The target was a gamma-butyrobetaine hydroxylase-like N-terminal domain-containing protein from Hyphomonadaceae, possibly a single domain of it. The site comprised an exposed β-strand edge, the loops at either end, and a neighbouring surface bearing arginines. Every structure and binding effect described here was predicted by computation, not measured.

Target sequence: MSIHVWPVSLAFSKSKRVLTIKYDDDTEYSIPFSQLRLNSPSAEVQGHGSGPKPPPPVIADTLTIEKADRVGRYAVRLHFSDGHSSGLFTWSYLRELGEKHLN

Starting minibinder, 81 residues: MSEEEELRALAEEALARLLEREDFKEALRRLRDGSEPFLRFEVDPNNPFTFFIERRGNRTYVWIYASFSDDIISIYRFRIQ

Co-folded model of the target and the binder:
């Protein structure tokens, strides 16, 4: 339940199709919307428990994020233009995705 | 000035106005007493800002969810105490 770093800002740019997120330790990440969609922490993407892994979603080049809603203290729900909104992205998960996409 | 810098400046102005409101000050007193961990404020139904107050120990933060334009959605977390 403890988060050691907290976001200072998030910016979702539809034209660039990227989330820029800054944390209070002065780190910053840019995560493409397609990577957020591919890695959404929902059963539709990750599967159910020990069951078979579902096929990856088909993602259009024009995919955007239309809305972001607070969920508790630690997460945001992202509403994708393809109708997917079942993933709850924690601040720590967003950081993991940002680190994963660094060179 | 970049678009992101302009949007942050608008959020900071909105925060400054929020801090002066009497209902906001009352909400801060309630949070210090432990009665509510988060409070949602809307300035105006047509306003692009939604505010949440968070208390963690002796520190207080305001979150601002902002839908400024057709292009950008922003979320900010500001420490106020």
């Amino acid at each position: 339940m403890s988060i050691h770093v907290w976001p200072v800002s998030l910016a979702f740019s539809k034209s660039k199709r990227v989330l820029t997120i800054k944390y209070d330790d002065d780190t910053e990440y840019s995560i493409p919307f397609s990577q957020l969609r591919l890695n959404s922490p929902s059963a539709e993407v990750q599967g159910h428990g020990s069951g078979p892994k579902p096929p990856p979603p088909v993602i259009a080049d024009t995919l955007t994020i239309e809305k972001a809603d607070r969920v508790g203290r630690y997460a945001v729900r992202l509403h994708f233009s393809d109708g997917h909104s079942s993933g709850l992205f924690t601040w720590s998960y967003l950081r993991e995705l940002g680190e994963k996409h660094l060179n | 000035m970049s678009e992101e810098e302009e949007l942050r400046a608008l959020a900071e102005e909105a925060l400054a106005r929020l801090l002066e409101r009497e209902d906001f000050k009352e909400a801060l007193r309630r949070l210090r007493d432990g009665s509510e961990p988060f409070l949602r404020f809307e300035v105006d139904p047509n306003n692009p800002f939604t505010f949440f107050i968070e208390r963690r120990g002796n520190r207080t933060y305001v979150w601002i969810y902002a839908s400024f334009s057709d292009d950008i959605i922003s979320i900010y977390r500001f420490r106020i105490q």

The binder's fourth strand and the loop before it ran alongside the target's strand, forming backbone hydrogen bonds to Val8, Leu10, Phe12 and Lys14. Aromatic side chains from the binder's other strands met the target's Trp6, Pro7, Arg70, Arg73 and Trp91. Each trial made one swap in the baseline, meaning the best design up to that point.

The first trial, W63Y in the binder's third strand, was predicted to be severely damaging. Trp63 had rested against the target's Trp6, Pro7 and Trp91, whereas the tyrosine variant could not be placed reliably on the target. Tyrosine's smaller ring probably covered too little of this hydrophobic cluster.

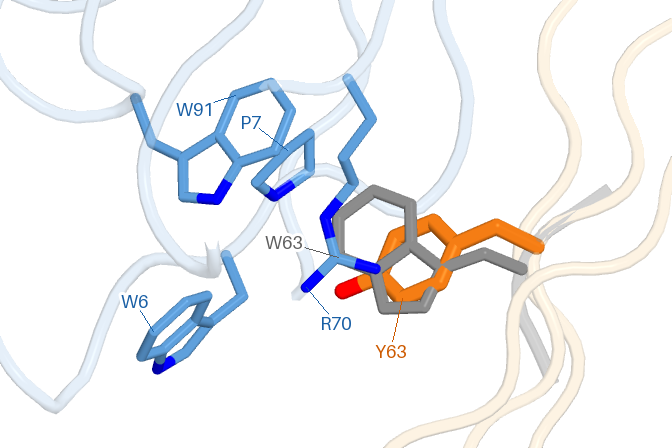
W63Y is shown with the old side chain gray, the new one orange, and target Trp6, Pro7, Arg70 and Trp91 blue. In every panel, a dashed line is a polar contact in that particular model; some don't hold up in repeat predictions, and the text doesn't count them.

With D71E, in the loop before the fourth strand, predicted affinity decreased sharply. Glutamate kept aspartate's hydrogen bonds to the target's Lys14 backbone and Ser15 side chain, but lost the bond to the Ser15 backbone. Its extra methylene may have carried the carboxylate too far. Contacts around target Arg70 also rearranged.

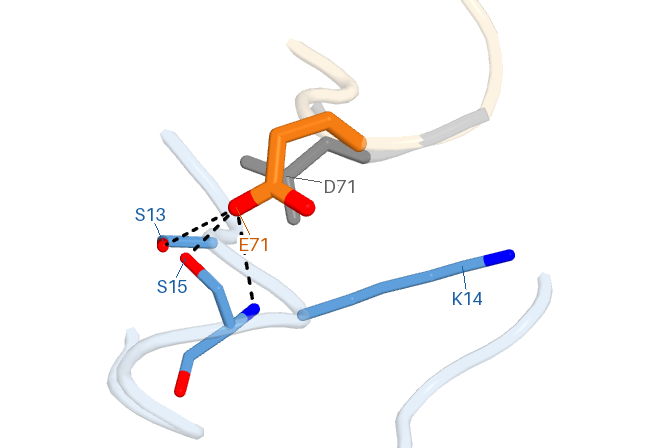
D71E is shown beside target Ser13, Lys14 and Ser15.

I72M, in the fourth strand, was expected to reduce affinity. Isoleucine had only grazed the target's Phe12 and Ser13, and methionine lay more fully against them, but the binder's Trp63 lost contact with target Trp6. That loss, or the cost of ordering a flexible side chain, may have outweighed the added packing.

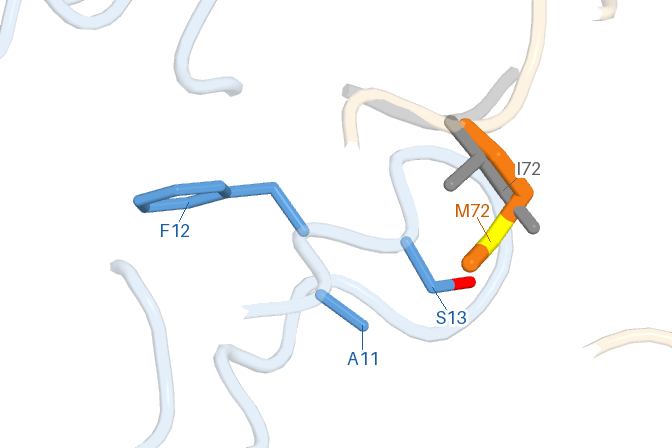
I72M appears with target Ala11, Phe12 and Ser13.

Further along that strand, R77N made the modelled interaction much weaker. Asparagine retained the backbone pairing with target Val8, leaned against that residue and hydrogen-bonded to the Pro7 backbone. However, arginine's contact with target Trp6 disappeared, and the binder's Phe38 and Phe52 left the target's arginines. A long, cationic side chain plausibly suited the tryptophan ring better.

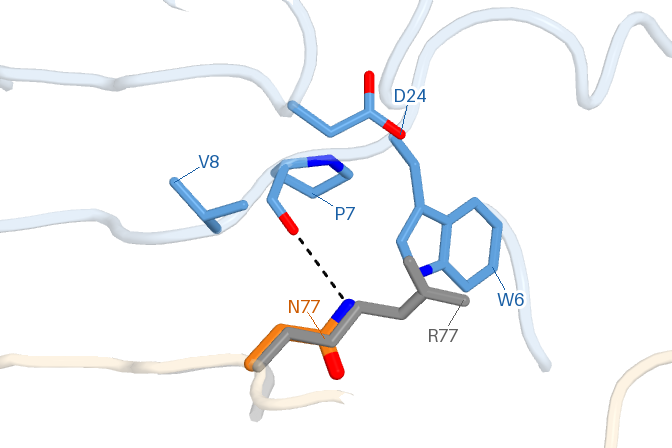
R77N is drawn with target Trp6, Pro7, Val8 and Asp24.

P37D, in the loop before the first strand, was predicted to be advantageous. Where proline had only brushed the target's Arg73, aspartate formed a salt bridge, and the binder's Ile72 also settled against target Ser13. Complementing the positive charge was a likely source of the gain. This design became the baseline.

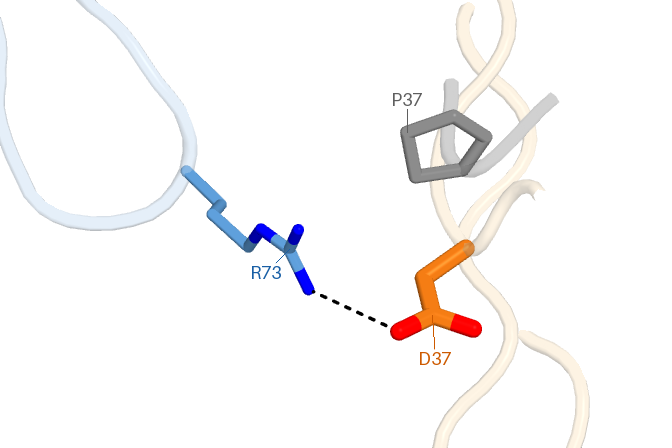
P37D is shown next to target Arg73.

The loop swap E42G left the binder far less likely to bind, by the model. Neither residue made lasting contact with the target, yet the binder's Phe38, Phe52 and Ile72 parted from target Arg73, Arg70 and Ser13, respectively. Glycine's flexibility may have loosened the fold supporting them.

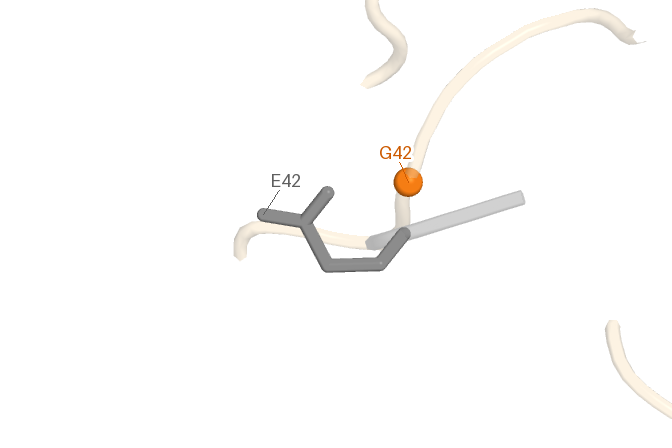
E42G is shown with no target residue close enough to draw.

Predicted affinity increased with E6R, in the first helix. Neither glutamate nor arginine engaged the target steadily, and the contact gained lay elsewhere, between binder Ile72 and target Ala11. The contacts therefore offered no direct explanation for the effect of this charge reversal. E6R joined P37D in the baseline.

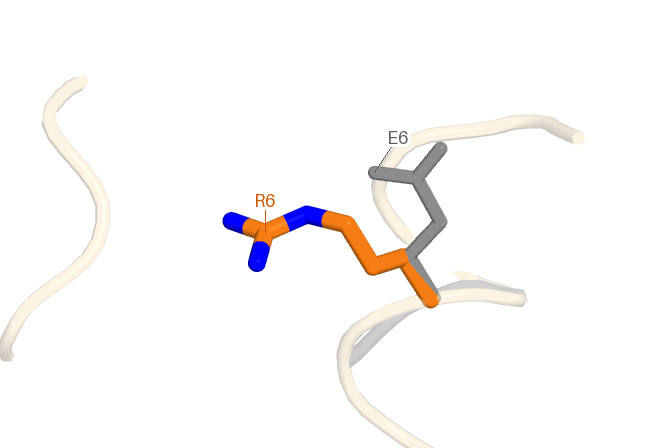
E6R appears without target residues, none being within drawing range.

I73T, in the fourth strand, was expected to reduce affinity greatly. Threonine preserved the backbone pairing with target Phe12 but lost isoleucine's side-chain contacts with Phe12, Glu66 and Lys67. Both residues are β-branched and suit strands, so the likelier cause was lost nonpolar surface. The binder's Glu4 also moved from target Ala11 towards the like-charged Glu28.

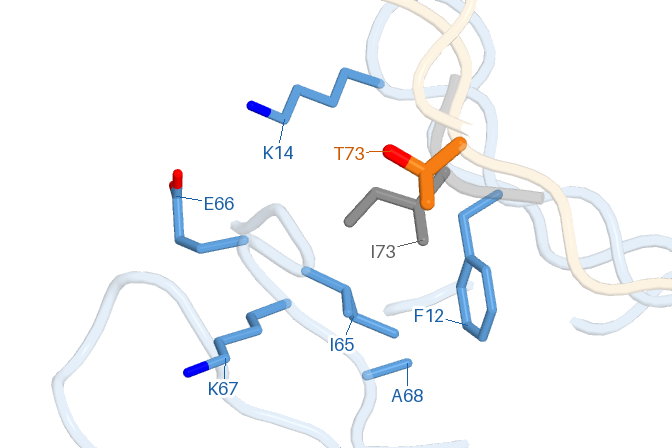
I73T is shown among target Phe12, Lys14, Ile65, Glu66, Lys67 and Ala68.

I75K, on the same face of that strand, was predicted to be highly damaging. Ile75 had met the target's Leu10 through both backbone and side chain, but with lysine no dependable arrangement of the complex emerged. Burying a charge in these hydrophobic surroundings was probably too costly.

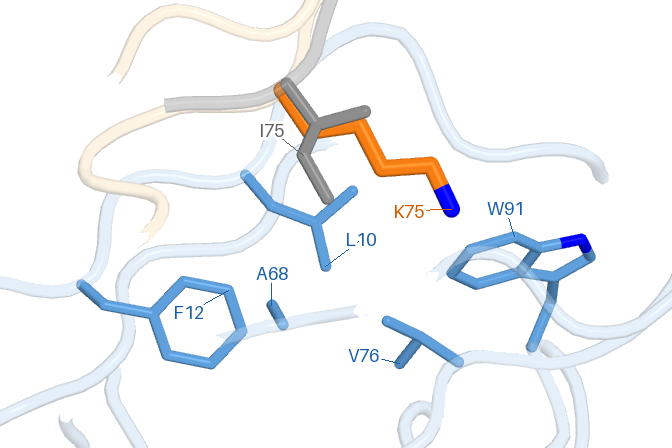
I75K is laid onto the earlier design's pose, with target Leu10, Phe12, Ala68, Val76 and Trp91.

The modelled interaction became much weaker with I72Q. In this baseline, Ile72 lay against the target's Ala11 and Ser13, which glutamine only skimmed, and neighbouring Ile73 lost contact with target Lys67. Like methionine, glutamine is flexible and lacks a β-branch, suggesting that isoleucine helped hold the fourth strand in shape.

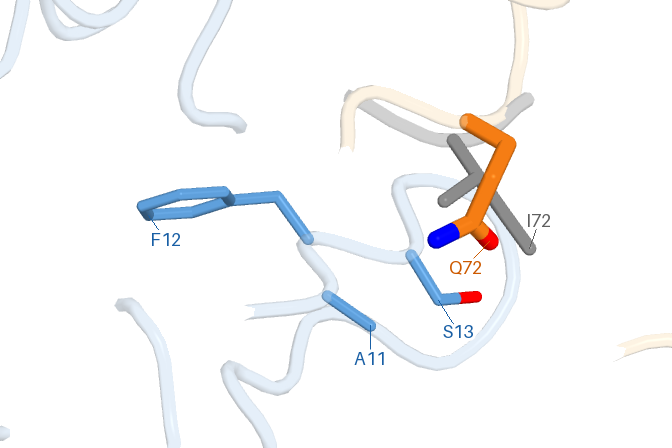
I72Q is drawn beside target Ala11, Phe12 and Ser13.

F38Y, in the first strand, was predicted to be tolerated. Phenylalanine had touched the target's Arg70 and Arg73. Tyrosine stayed against Arg70 and added a hydrogen bond to it, but gave up Arg73. The changes appeared to balance, and the baseline kept phenylalanine.

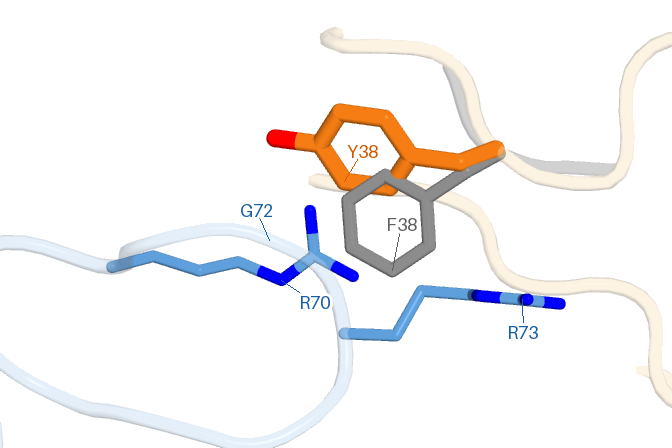
F38Y appears with target Arg70, Gly72 and Arg73.

D70K, in the loop before the fourth strand, left predicted affinity about the same and was not retained. Either residue made only glancing contact with target Lys14. The binder's Asp37 and Phe38 both disengaged from target Arg73 without evident cost, a reason for caution in crediting the earlier P37D gain wholly to its salt bridge.

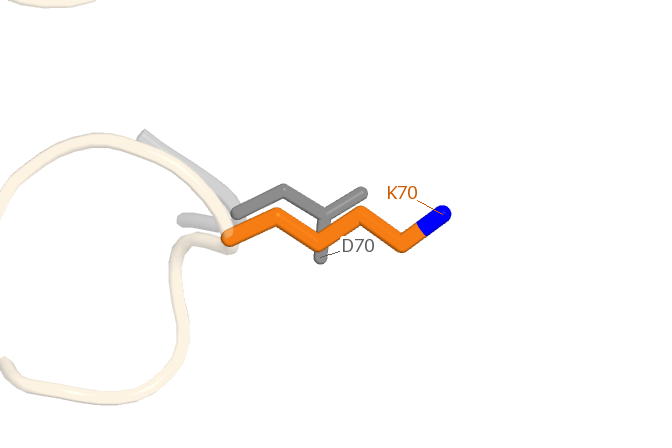
D70K is shown with no target residue near enough to include.

R8Y, in the first helix, was expected to have little effect on affinity. Arginine had lightly touched the target's Ser9, and tyrosine made no persistent contact. So marginal an interaction presumably contributed little, and the baseline stood.

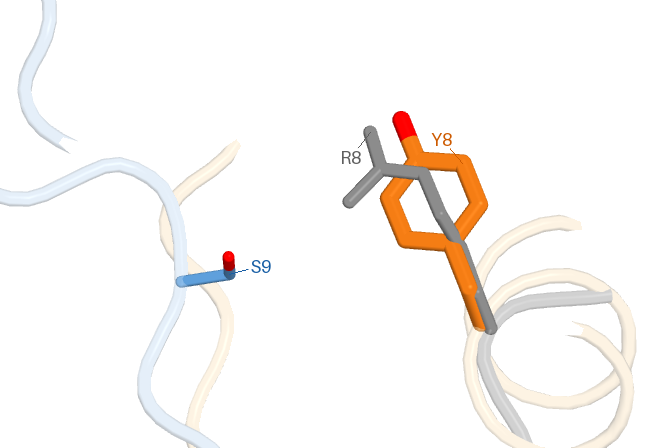
R8Y is drawn with target Ser9.

After the loop swap D71S, the design was much less likely to bind, by the model. Serine maintained the backbone pairing with target Lys14 but lost aspartate's hydrogen bonds to Ser15. Together with the glutamate trial, this suggested that the target's loop called for a carboxylate at just the reach of aspartate.

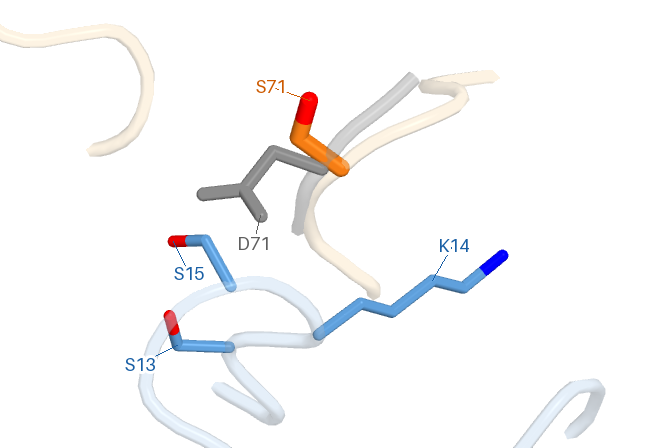
D71S appears alongside target Ser13, Lys14 and Ser15.

Predicted affinity decreased steeply with I73N. As with threonine, the backbone still paired with target Phe12, while side-chain packing against Phe12, Glu66 and Lys67 vanished and binder Glu4 approached target Glu28. A small polar residue apparently could not replace isoleucine against an aromatic ring and the hydrocarbon portions of charged side chains.

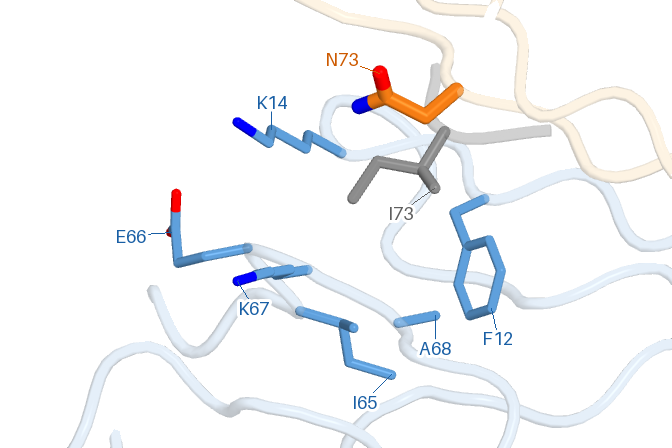
I73N is drawn among target Phe12, Lys14, Ile65, Glu66, Lys67 and Ala68.

I75V was predicted to be strongly damaging. Valine kept both the backbone pairing and the side-chain contact with target Leu10, and only the contact between binder Ile72 and target Ala11 was lost. This hardly explained so large an effect. Valine, one carbon smaller, may have left a hydrophobic space underfilled.

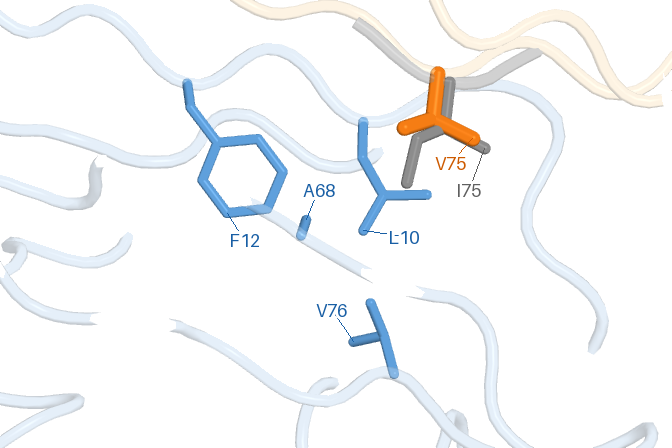
I75V is shown with target Leu10, Phe12, Ala68 and Val76.

With Y65E, in the third strand, the modelled interaction was about as strong as before. Tyrosine's packing against target Arg70 gave way to a salt bridge, while the binder's Trp63 gained contact with Arg70 and Phe38 lost Arg73. Arginine can partner either a ring or a carboxylate, and here the two seemed comparable. The swap was not carried forward.

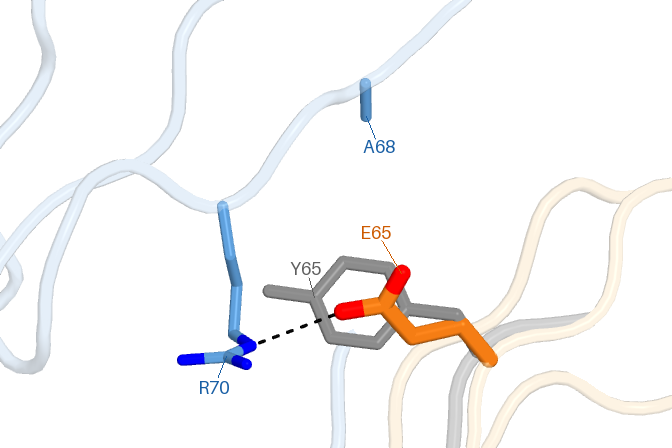
Y65E appears beside target Ala68 and Arg70.

R8H was predicted to be tolerated, with no gain over the baseline. Histidine, like tyrosine, lost arginine's faint contact with target Ser9 and formed no stable replacement, again suggesting that this helix position mattered little to the interface.

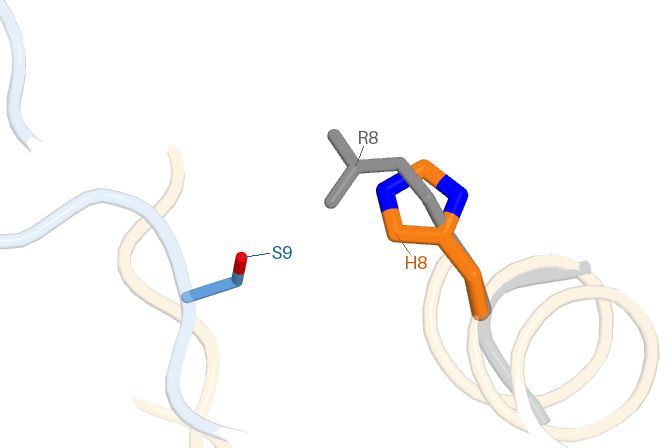
R8H is shown with target Ser9.

The best design overall carried P37D and E6R, and its predicted affinity was far higher than that of the starting design, with a confidently modelled interface.

Final sequence: MSEEERLRALAEEALARLLEREDFKEALRRLRDGSEDFLRFEVDPNNPFTFFIERRGNRTYVWIYASFSDDIISIYRFRIQ

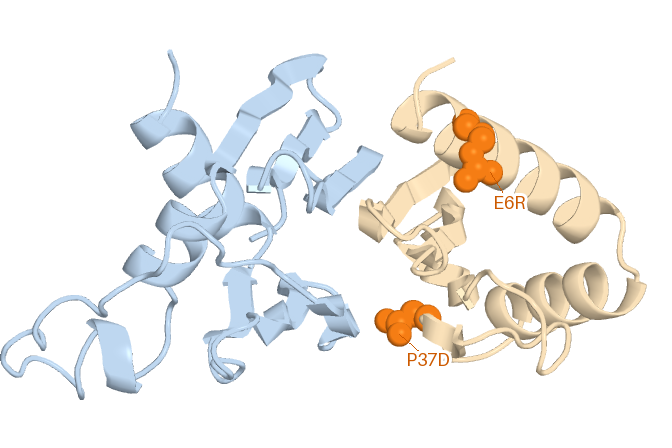
The whole final complex is shown with the target pale blue, the binder pale orange, and the E6R and P37D side chains as orange spheres.

For this target, the predictions favoured a binder strand paired with the edge from Val8 to Lys14 and supported by closely fitting side chains. On the binder, these were Ile75 against target Leu10, Ile73 against Phe12, Glu66 and Lys67, and Ile72 over Ala11 and Ser13. At one end, binder Asp71 supplied a short carboxylate for target Ser15. At the other, binder Arg77 lay against target Trp6, and the large ring of binder Trp63 covered Trp6, Pro7 and Trp91.

Around the target's Arg70 and Arg73 the predictions allowed more freedom, preferring aspartate to proline at binder position 37 and accepting phenylalanine or tyrosine at 38 and tyrosine or glutamate at 65. They also favoured arginine at binder position 6, for unclear reasons, and tolerated the swaps tried at 8 and 70. They argued against smaller or polar residues at 73 and 75, flexible ones at 72, a longer or shorter side chain at 71, smaller ones at 63 and 77, and glycine at 42. Preserving the backbone hydrogen bonds alone was not enough to preserve predicted affinity.